Mutating a minibinder against a bacterial glyoxalase/bleomycin resistance protein/dioxygenase

The target is a bacterial glyoxalase/bleomycin resistance protein/dioxygenase.

Target sequence: MDYKFSHIGIPTTENKNWDGFYEPGKIHYTEFNKDEYSIEWVKFDADSPMPELMRTVPHVAYFVDNMEDALQGKDILVDTFSPAEGVRVAFIKHNGTPVEFMEVKE

Starting minibinder: MSAQAALMIYVGHRLLGALAGDDPRARRIARRLVRKFIRRVRRSGSDDLEELVRMLEDMVREFLREAGIDGDPLDLVDDFMGLPPEERRRLRQR

Structure prediction before any mutation:
Amino acid sequence: MDYKFSHIGIPTTENKNWDGFYEPGKIHYTEFNKDEYSIEWVKFDADSPMPELMRTVPHVAYFVDNMEDALQGKDILVDTFSPAEGVRVAFIKHNGTPVEFMEVKE
Amino acid sequence: MSAQAALMIYVGHRLLGALAGDDPRARRIARRLVRKFIRRVRRSGSDDLEELVRMLEDMVREFLREAGIDGDPLDLVDDFMGLPPEERRRLRQR
């Protein structure tokens, strides 16, 4: 599997000038592609359904060519969902650390 | 596919989605142009950010023309990507 670095997600309790809100996860976020260091800042509302690990520990994200292949044999933290048209993401737990896979639609 | 190409495809989806908004005609145009852009990126085999950004700009230019929306494709791409002025000049050297 070829893992192509995308960004680092860092959870915060501070209010920032958010670029968007992912309502199903109750996640406010900044666009990592705008950040000099490729950081996505994320803030979870108190009622977020996302796992504690995602809400408290920074994650590293990689583009993958095939989501199903990337997830095979992994400890899945959050199964595949689509945060935007043409994009699917999933989170695994790797040695207690959240890792995100991102698949862009052909 | 290179990391740079994957990033540009991600940006292409996000940017044209944002530009098209809720207008069904603009959404249809955006989907077609993003597919065309993806095919161009894949055919190129490029990992050169300058080349990939130019392909993205070409797609945005075509979208604005077809959708009848006023705008500067270079400014829209630069703003969406958050590029600092120095990086913008470097990527567009002639």
């Amino acid at each position: 599997m070829d893992y192509k670095f995308s960004h680092i997600g860092i959870p915060t309790t501070e209010n920032k000038n958010w670029d968007g809100f992912y309502e199903p996860g109750k996640i406010h976020y900044t666009e990592f592609n705008k950040d000099e260091y490729s950081i996505e800042w994320v803030k979870f509302d108190a009622d977020s359904p996302m796992p504690e690990l995602m809400r408290t520990v920074p994650h590293v994200a990689y583009f993958v060519d095939n989501m199903e292949d990337a997830l095979q044999g992994k400890d899945i933290l959050v199964d595949t969902f689509s945060p935007a048209e043409g994009v699917r993401v999933a989170f695994i737990k790797h040695n207690g650390t959240p890792v995100e896979f991102m698949e862009v639609k052909e | 596919m290179s990391a740079q190409a994957a990033l540009m495809i991600y940006v292409g989806h996000r940017l044209l989605g944002a530009l098209a908004g809720d207008d069904p005609r603009a959404r249809r145009i955006a989907r077609r142009l993003v597919r065309k852009f993806i095919r161009r990126v894949r055919r190129s085999g490029s990992d050169d950010l300058e080349e990939l950004v130019r392909m993205l700009e070409d797609m945005v230019r075509e979208f604005l023309r077809e959708a009848g929306i006023d705008g500067d494709p270079l400014d829209l791409v630069d703003d969406f990507m958050g590029l600092p002025p120095e990086e913008r000049r470097r990527l567009r050297q002639r």

All structures and outcomes here are computed from models of the binding interface rather than measured.

1. A6->E/R14->D scores far below the starting design, which is the current lead. In the lead, the binder's first helix sets A6 against target F63 and pairs R14 with target E31 in a salt bridge. The variant cannot be placed reliably on the target. Either mutation could be responsible, since one puts a charge beside an aromatic ring and the other sets acid against acid.

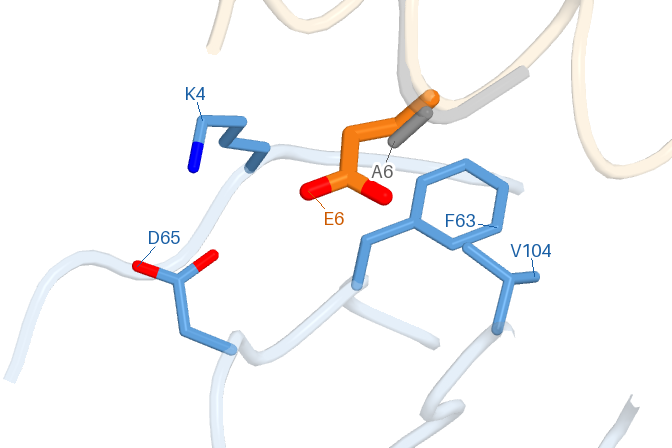
Binder A6->E, with the old side chain in gray, the new one in orange, and target K4, F63, D65 and V104 in blue. In every panel, a dashed line is a polar contact in that particular model; some don't hold up in repeat predictions, and the text doesn't count them.

2. A6->F/Y10->L/H13->E/F80->Q is much less likely to bind, by the model, which finds no convincing complex. In the lead, binder Y10 nestles among target F32, F63, V87 and M102, while H13 rests on target G86 and hydrogen-bonds to the K105 backbone. The backbone of binder F80 bonds to target N33. With these residues and A6 all replaced, no single cause can be assigned.

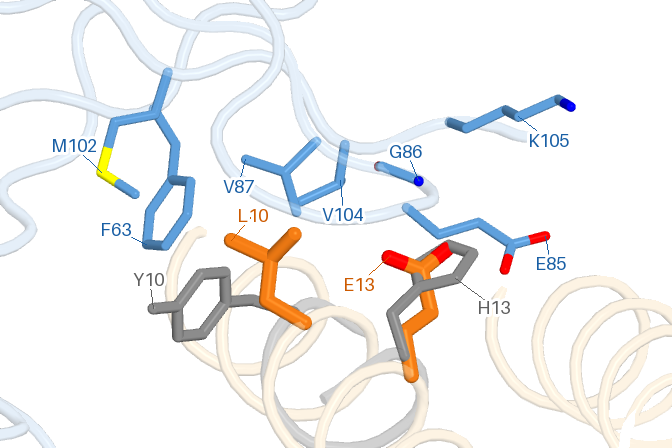
Binder Y10->L/H13->E laid onto the earlier pose, near target F63, G86, V87, M102 and K105.

3. With Y10->L/D79->W, predicted affinity decreases sharply and the binding mode becomes uncertain. Binder D79, in the fourth helix, only grazes target K34, so Y10 is the likelier source of the loss. Leucine is hydrophobic, but probably lacks the reach and flat face needed to cover the same target patch.

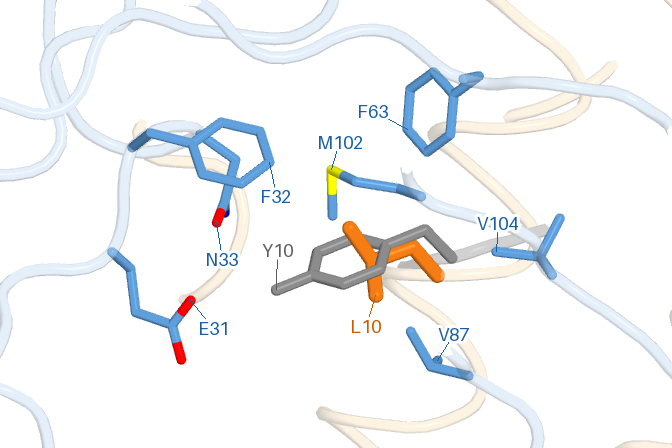
Binder Y10->L among target F32, F63, V87, M102 and V104.

4. A3->S/A6->S/I38->E/F80->H ranks far worse, with no dependable bound structure. In the lead, binder A3, A6 and I38 lie against target K4, F63 and E106, respectively. Making them polar plausibly weakens that packing, and the new glutamate may repel target E106. The contribution of F80->H cannot be separated.

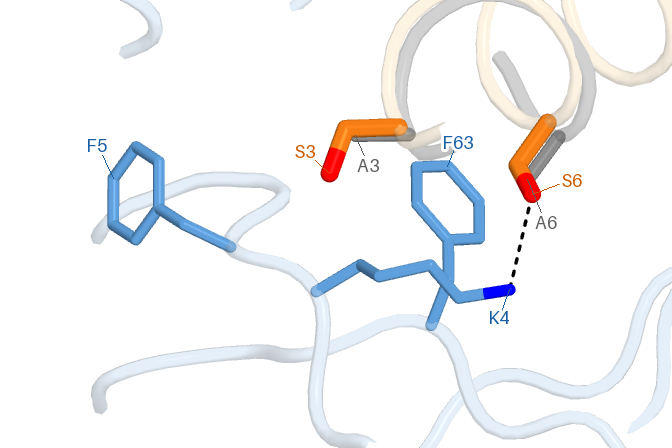
Binder A3->S/A6->S beside target K4, F5 and F63.

5. I9->S/R31->Y is expected to reduce affinity. Binder I9 packs against target V104, and R31, in the second helix, against target E85; their replacements hardly reach these partners. New contacts from binder M1 and H13 apparently do not make up the difference. Serine offers a valine little nonpolar surface, and tyrosine lacks the positive charge that suits a glutamate.

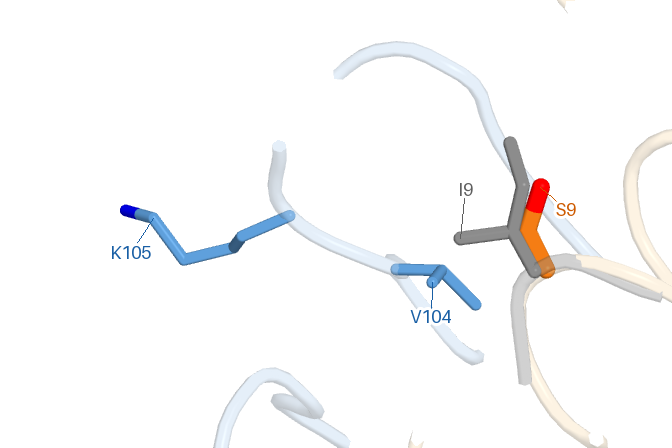
Binder I9->S beside target V104 and K105.

6. H13->A/R42->N scores below the current lead. Alanine gives up the histidine's packing against target G86 and its hydrogen bond to the K105 backbone, while binder position 42 loses a faint contact with target E106. Although binder M1 and R14 gain contacts, the looser hold on these target loops seems to matter more.

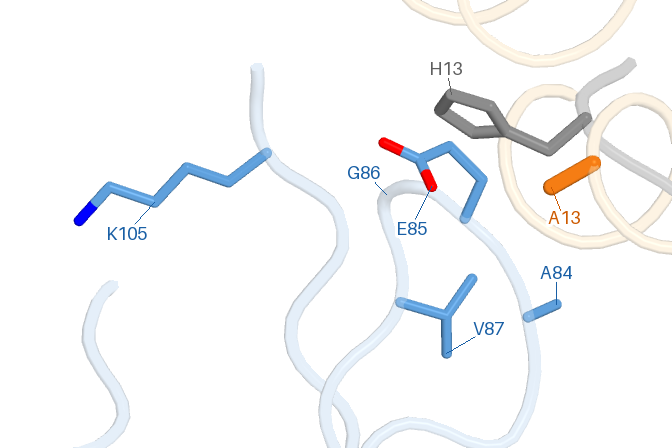
Binder H13->A near target A84, E85, G86, V87 and K105.

7. For A6->G/M81->R, predicted affinity decreases greatly. Glycine only brushes target F63, and binder A3 loses its packing against target K4. Binder loop position 81 stays marginal to target N33 and K34 with either residue. This points tentatively to the glycine, which removes a packing methyl group and tends to destabilize helices.

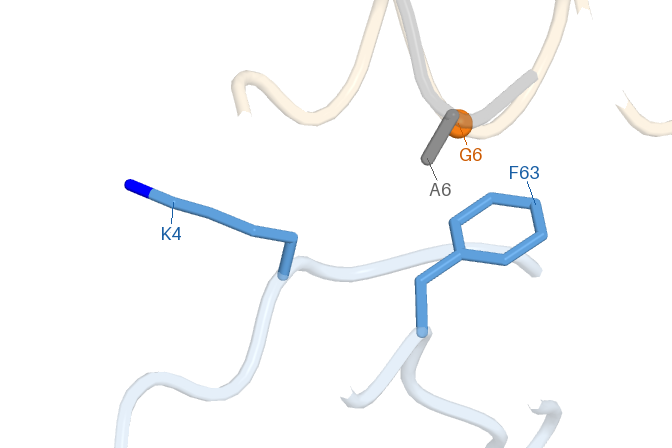
Binder A6->G beside target K4 and F63.

8. R14->Y/I38->D ranks far worse, and the model settles on no clear placement. Tyrosine cannot reproduce the salt bridge to target E31, and aspartate brings negative charge to where isoleucine meets target E106. Both mutations plausibly make the binder a poorer match for these acidic residues.

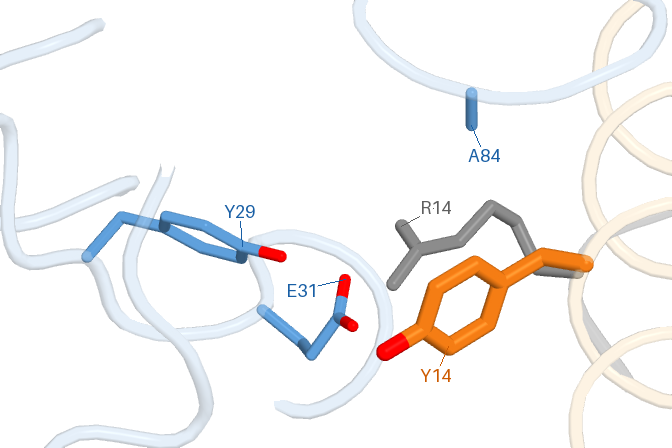
Binder R14->Y laid onto the earlier pose, near target Y29, E31 and A84.

9. By the model, A3->S/I9->V/R14->Q/R31->V is far less likely to bind. No trustworthy complex emerges, so only the old contacts offer clues. The binder loses the arginines facing target E31 and E85, shortens the side chain on target V104 and adds a hydroxyl beside target K4. Several losses may be adding up.

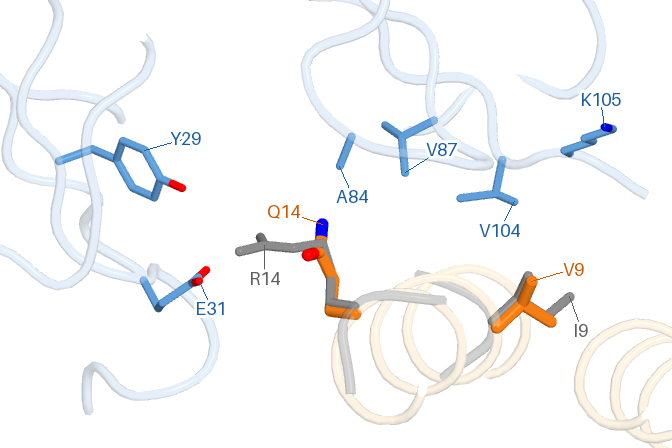
Binder I9->V/R14->Q laid onto the earlier pose, near target Y29, E31, V104 and K105.

10. M1->N/L7->Y ranks worse than the current lead. Binder position 1, previously in loose contact, gains a backbone hydrogen bond to target K4. In the first helix, Y7 trades the leucine's contact with target F63 for packing on F32 and N33 and a bond to the N33 backbone. Leaving F63 may be a cost, but the contacts do not clearly explain the decline.

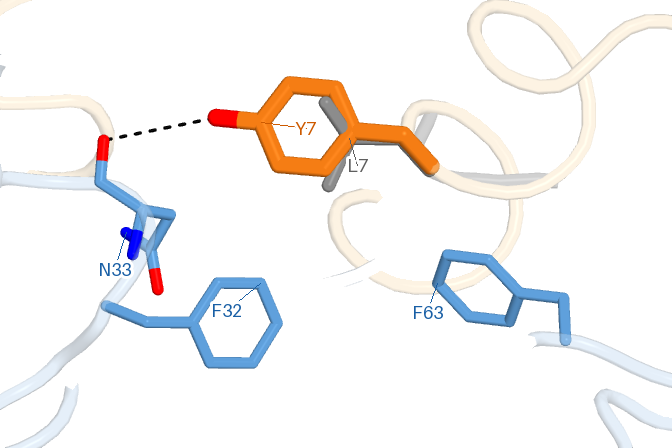
Binder L7->Y near target F32, N33 and F63.

11. Y10->G/R42->Y is expected to reduce affinity severely, and its position on the target is unresolved. Binder R42 is peripheral in this lead, whereas removing the Y10 ring would uncover target F32, F63, V87 and M102. Like the Y10->L variants, this suggests that Y10 is an anchor, though none changes it alone.

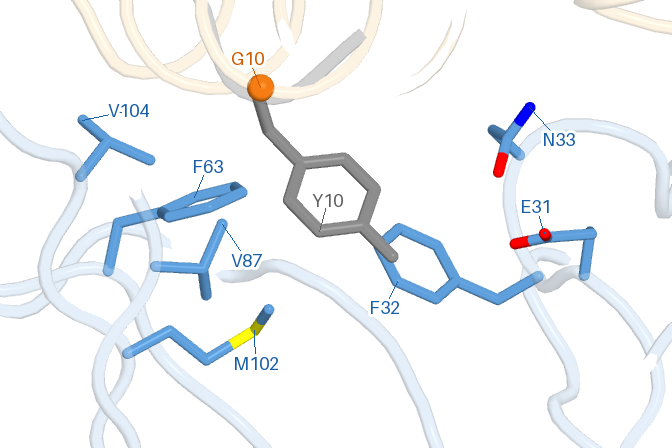
Binder Y10->G laid onto the earlier pose, among target F32, F63, V87 and M102.

12. M1->D/R14->Q scores far below the current lead and yields no reliable complex. Glutamine can form hydrogen bonds but has no charge to pair with target E31, which again suggests a need for arginine. However, binder M1 lies near target D2 and D65, so an aspartate there could also be repelled.

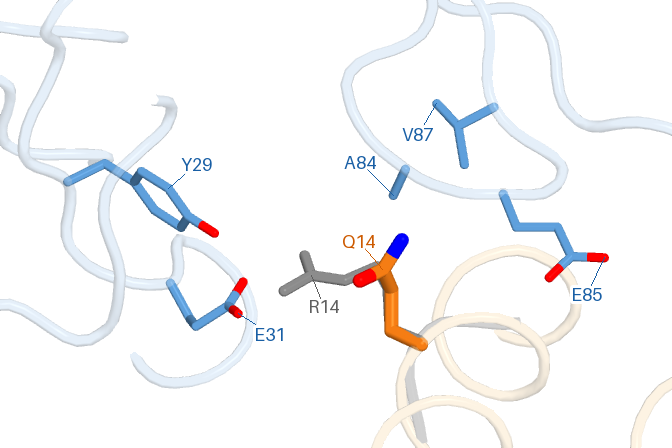
Binder R14->Q laid onto the earlier pose, near target Y29, E31 and A84.

13. With L7->R/D78->E, predicted affinity increases, and the variant becomes the current lead. Binder R7 exchanges the leucine's packing on target F63 for a hydrogen bond to the backbone of S6, in a target strand. Binder position 78 has no persistent contact before or after. The gain therefore probably comes from arginine, whose long side chain can carry a donor to a backbone carbonyl.

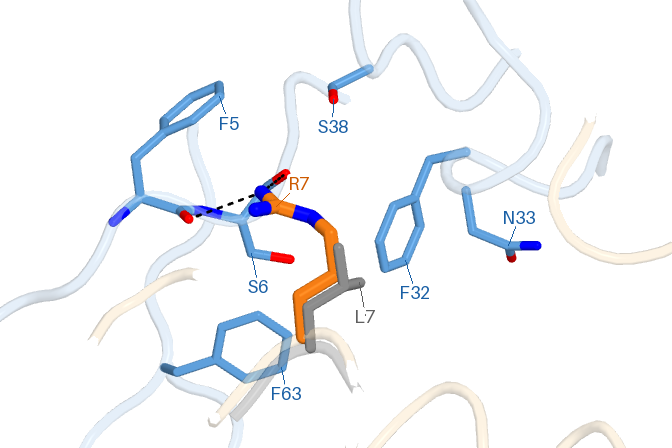
Binder L7->R near target F5, S6, N33 and F63.

14. D79->A/P84->S ranks better and is carried forward. Binder position 79 still only skims target K34, and loop position 84 makes no lasting contact. The changes appear elsewhere: binder R7 gains packing and a hydrogen bond with target N33, H13 packs against target K105, and the F80 backbone loses its bond to target N33. The benefit seems indirect, perhaps a small shift in how the binder sits.

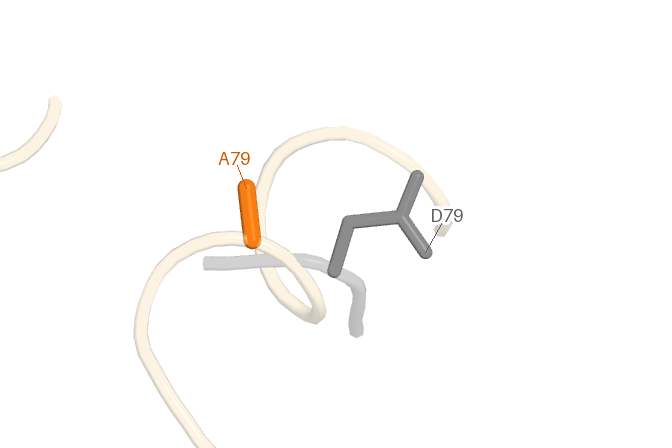
Binder D79->A, with the old binder laid onto the new pose and no target residue close enough to draw.

15. I38->P/E78->Q is much less likely to bind, by the model. P38 still meets target E106, and Q78 gives up only a glancing contact with target K34. Elsewhere, binder R42 gains packing on target E106, but R7 loses its bond to target S6, H13 its packing on target K105, and R27 its salt bridge to target E85. Proline may distort the second helix and so disturb distant contacts.

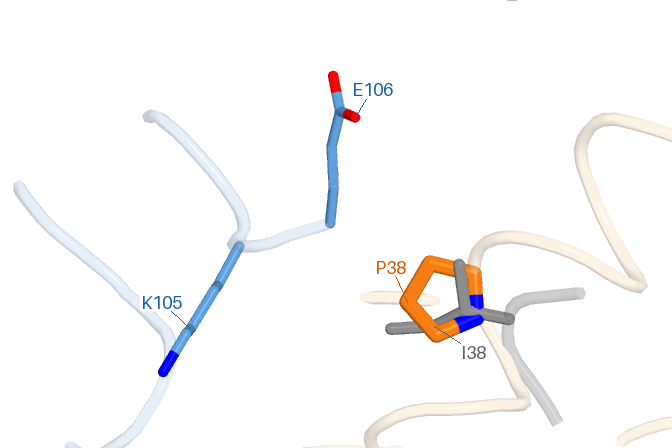
Binder I38->P beside target K105 and E106.

16. R7->F/F80->Y scores far below the current lead. Phenylalanine lies against target F32 and N33 but cannot make the arginine's hydrogen bonds to N33 and the F5 and S6 backbone. Binder Y80 gains contacts with target E31, N33 and K34, while binder V11, H13 and M81 lose packing. The added aromatic contacts appear to be a poor substitute for the polar network around R7.

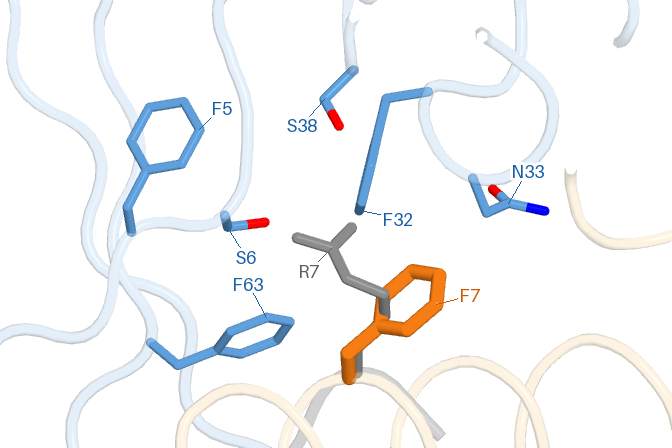
Binder R7->F near target F5, S6, F32 and N33.

17. Predicted affinity decreases steeply with A6->I/R7->E/I9->L/R42->N. Binder I6 packs against both K4 and F63 of the target, but E7 loses the arginine's hydrogen bonds, as expected of a carboxylate facing backbone carbonyls. L9 has little contact with target V104, and N42 forfeits the salt bridge that R42 now makes with target E106. These losses could mask any benefit at position 6.

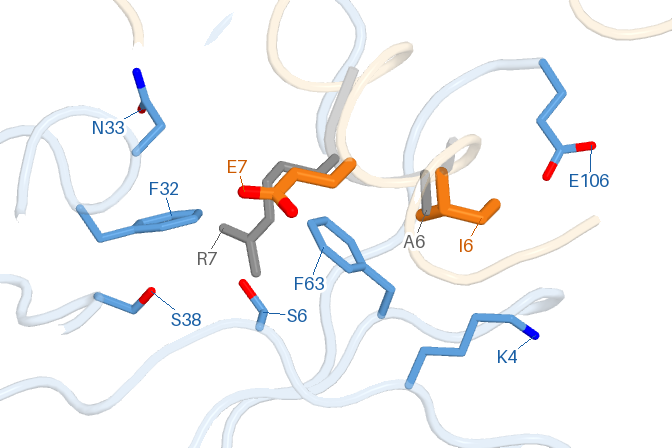
Binder A6->I/R7->E near target K4, S6, N33 and F63.

18. A6->L/A18->E/K36->E/E57->D is expected to enhance affinity and becomes the current lead. Binder L6 keeps the contact with target F63 and extends to K4, whose side chain has a long nonpolar stem. Binder R7 shifts its packing from target N33 to F63, M1 bonds to target K4, and F80 settles on target E31, while V11 loses its packing on target N33. The other mutated positions make no stable target contact, so leucine is the likeliest contributor, though it is not tested alone.

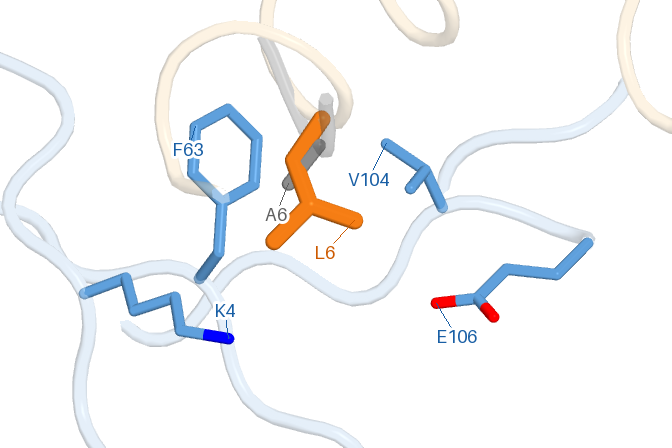
Binder A6->L near target K4, F63, V104 and E106.

19. R7->P/R27->P ranks far worse, with no credible bound arrangement. The mutations remove the arginine that bonds to target F5, S6 and N33 and the one that pairs with target E85. Proline also lacks the backbone amide hydrogen that sustains a helix, so both lost contacts and a damaged fold may contribute.

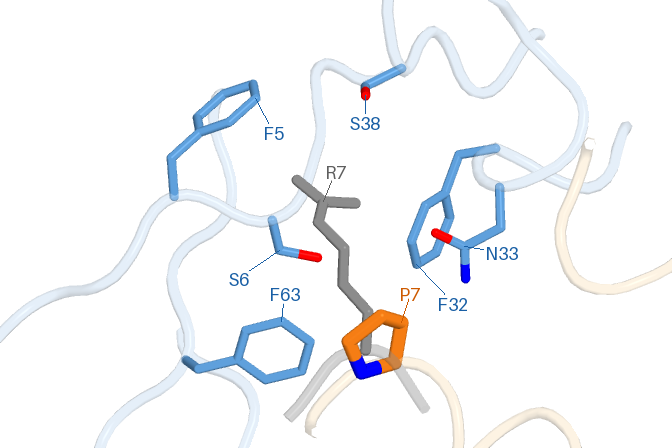
Binder R7->P laid onto the earlier pose, near target F5, S6, N33 and F63.

The best design overall is variant 18, which ranks far better than the start and has a confidently predicted interface. It carries A6->L/L7->R/A18->E/K36->E/E57->D/D78->E/D79->A/P84->S.

Final sequence: MSAQALRMIYVGHRLLGELAGDDPRARRIARRLVREFIRRVRRSGSDDLEELVRMLDDMVREFLREAGIDGDPLDLVEAFMGLSPEERRRLRQR

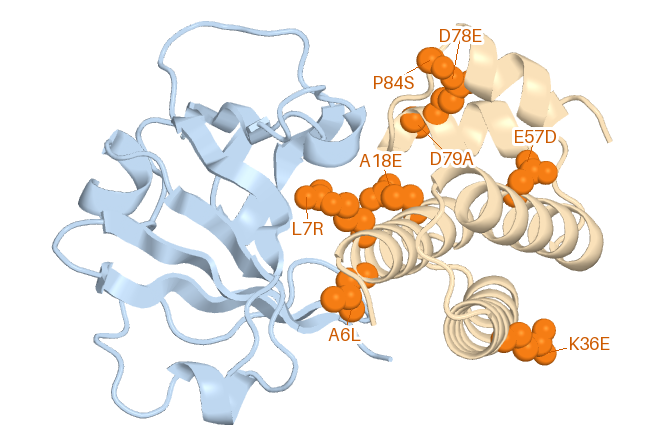
The final complex, with the target in pale blue, the binder in pale orange, and side chains that differ from the start as orange spheres.

The predictions favor a binder whose first helix carries most of the interface. They prefer a large aromatic, Y10, on target F32, F63, V87, M102 and V104, flanked by nonpolar A3, L6 and I9 against target K4, F63 and V104. Polar contacts frame this patch: binder R7 donates hydrogen bonds to target N33 and the F5 and S6 backbone, H13 bonds to the target K105 backbone, and R14 engages target Y29 and E31. On the second helix, positive R27, R31 and R42 match target E85 and E106, with nonpolar I38 packing alongside. Binder F80, M81 and G82 add contacts with target E31 and N33.

The predictions disfavor shrinking binder Y10 or H13, removing the interface arginines, placing acids opposite the target's glutamates, and putting glycine or proline into the contacting helices. Aromatics at binder position 7 also fare poorly despite making new contacts. Because every variant combines mutations, each of these preferences is an inference, best supported at positions 7, 10 and 14, where several variants agree.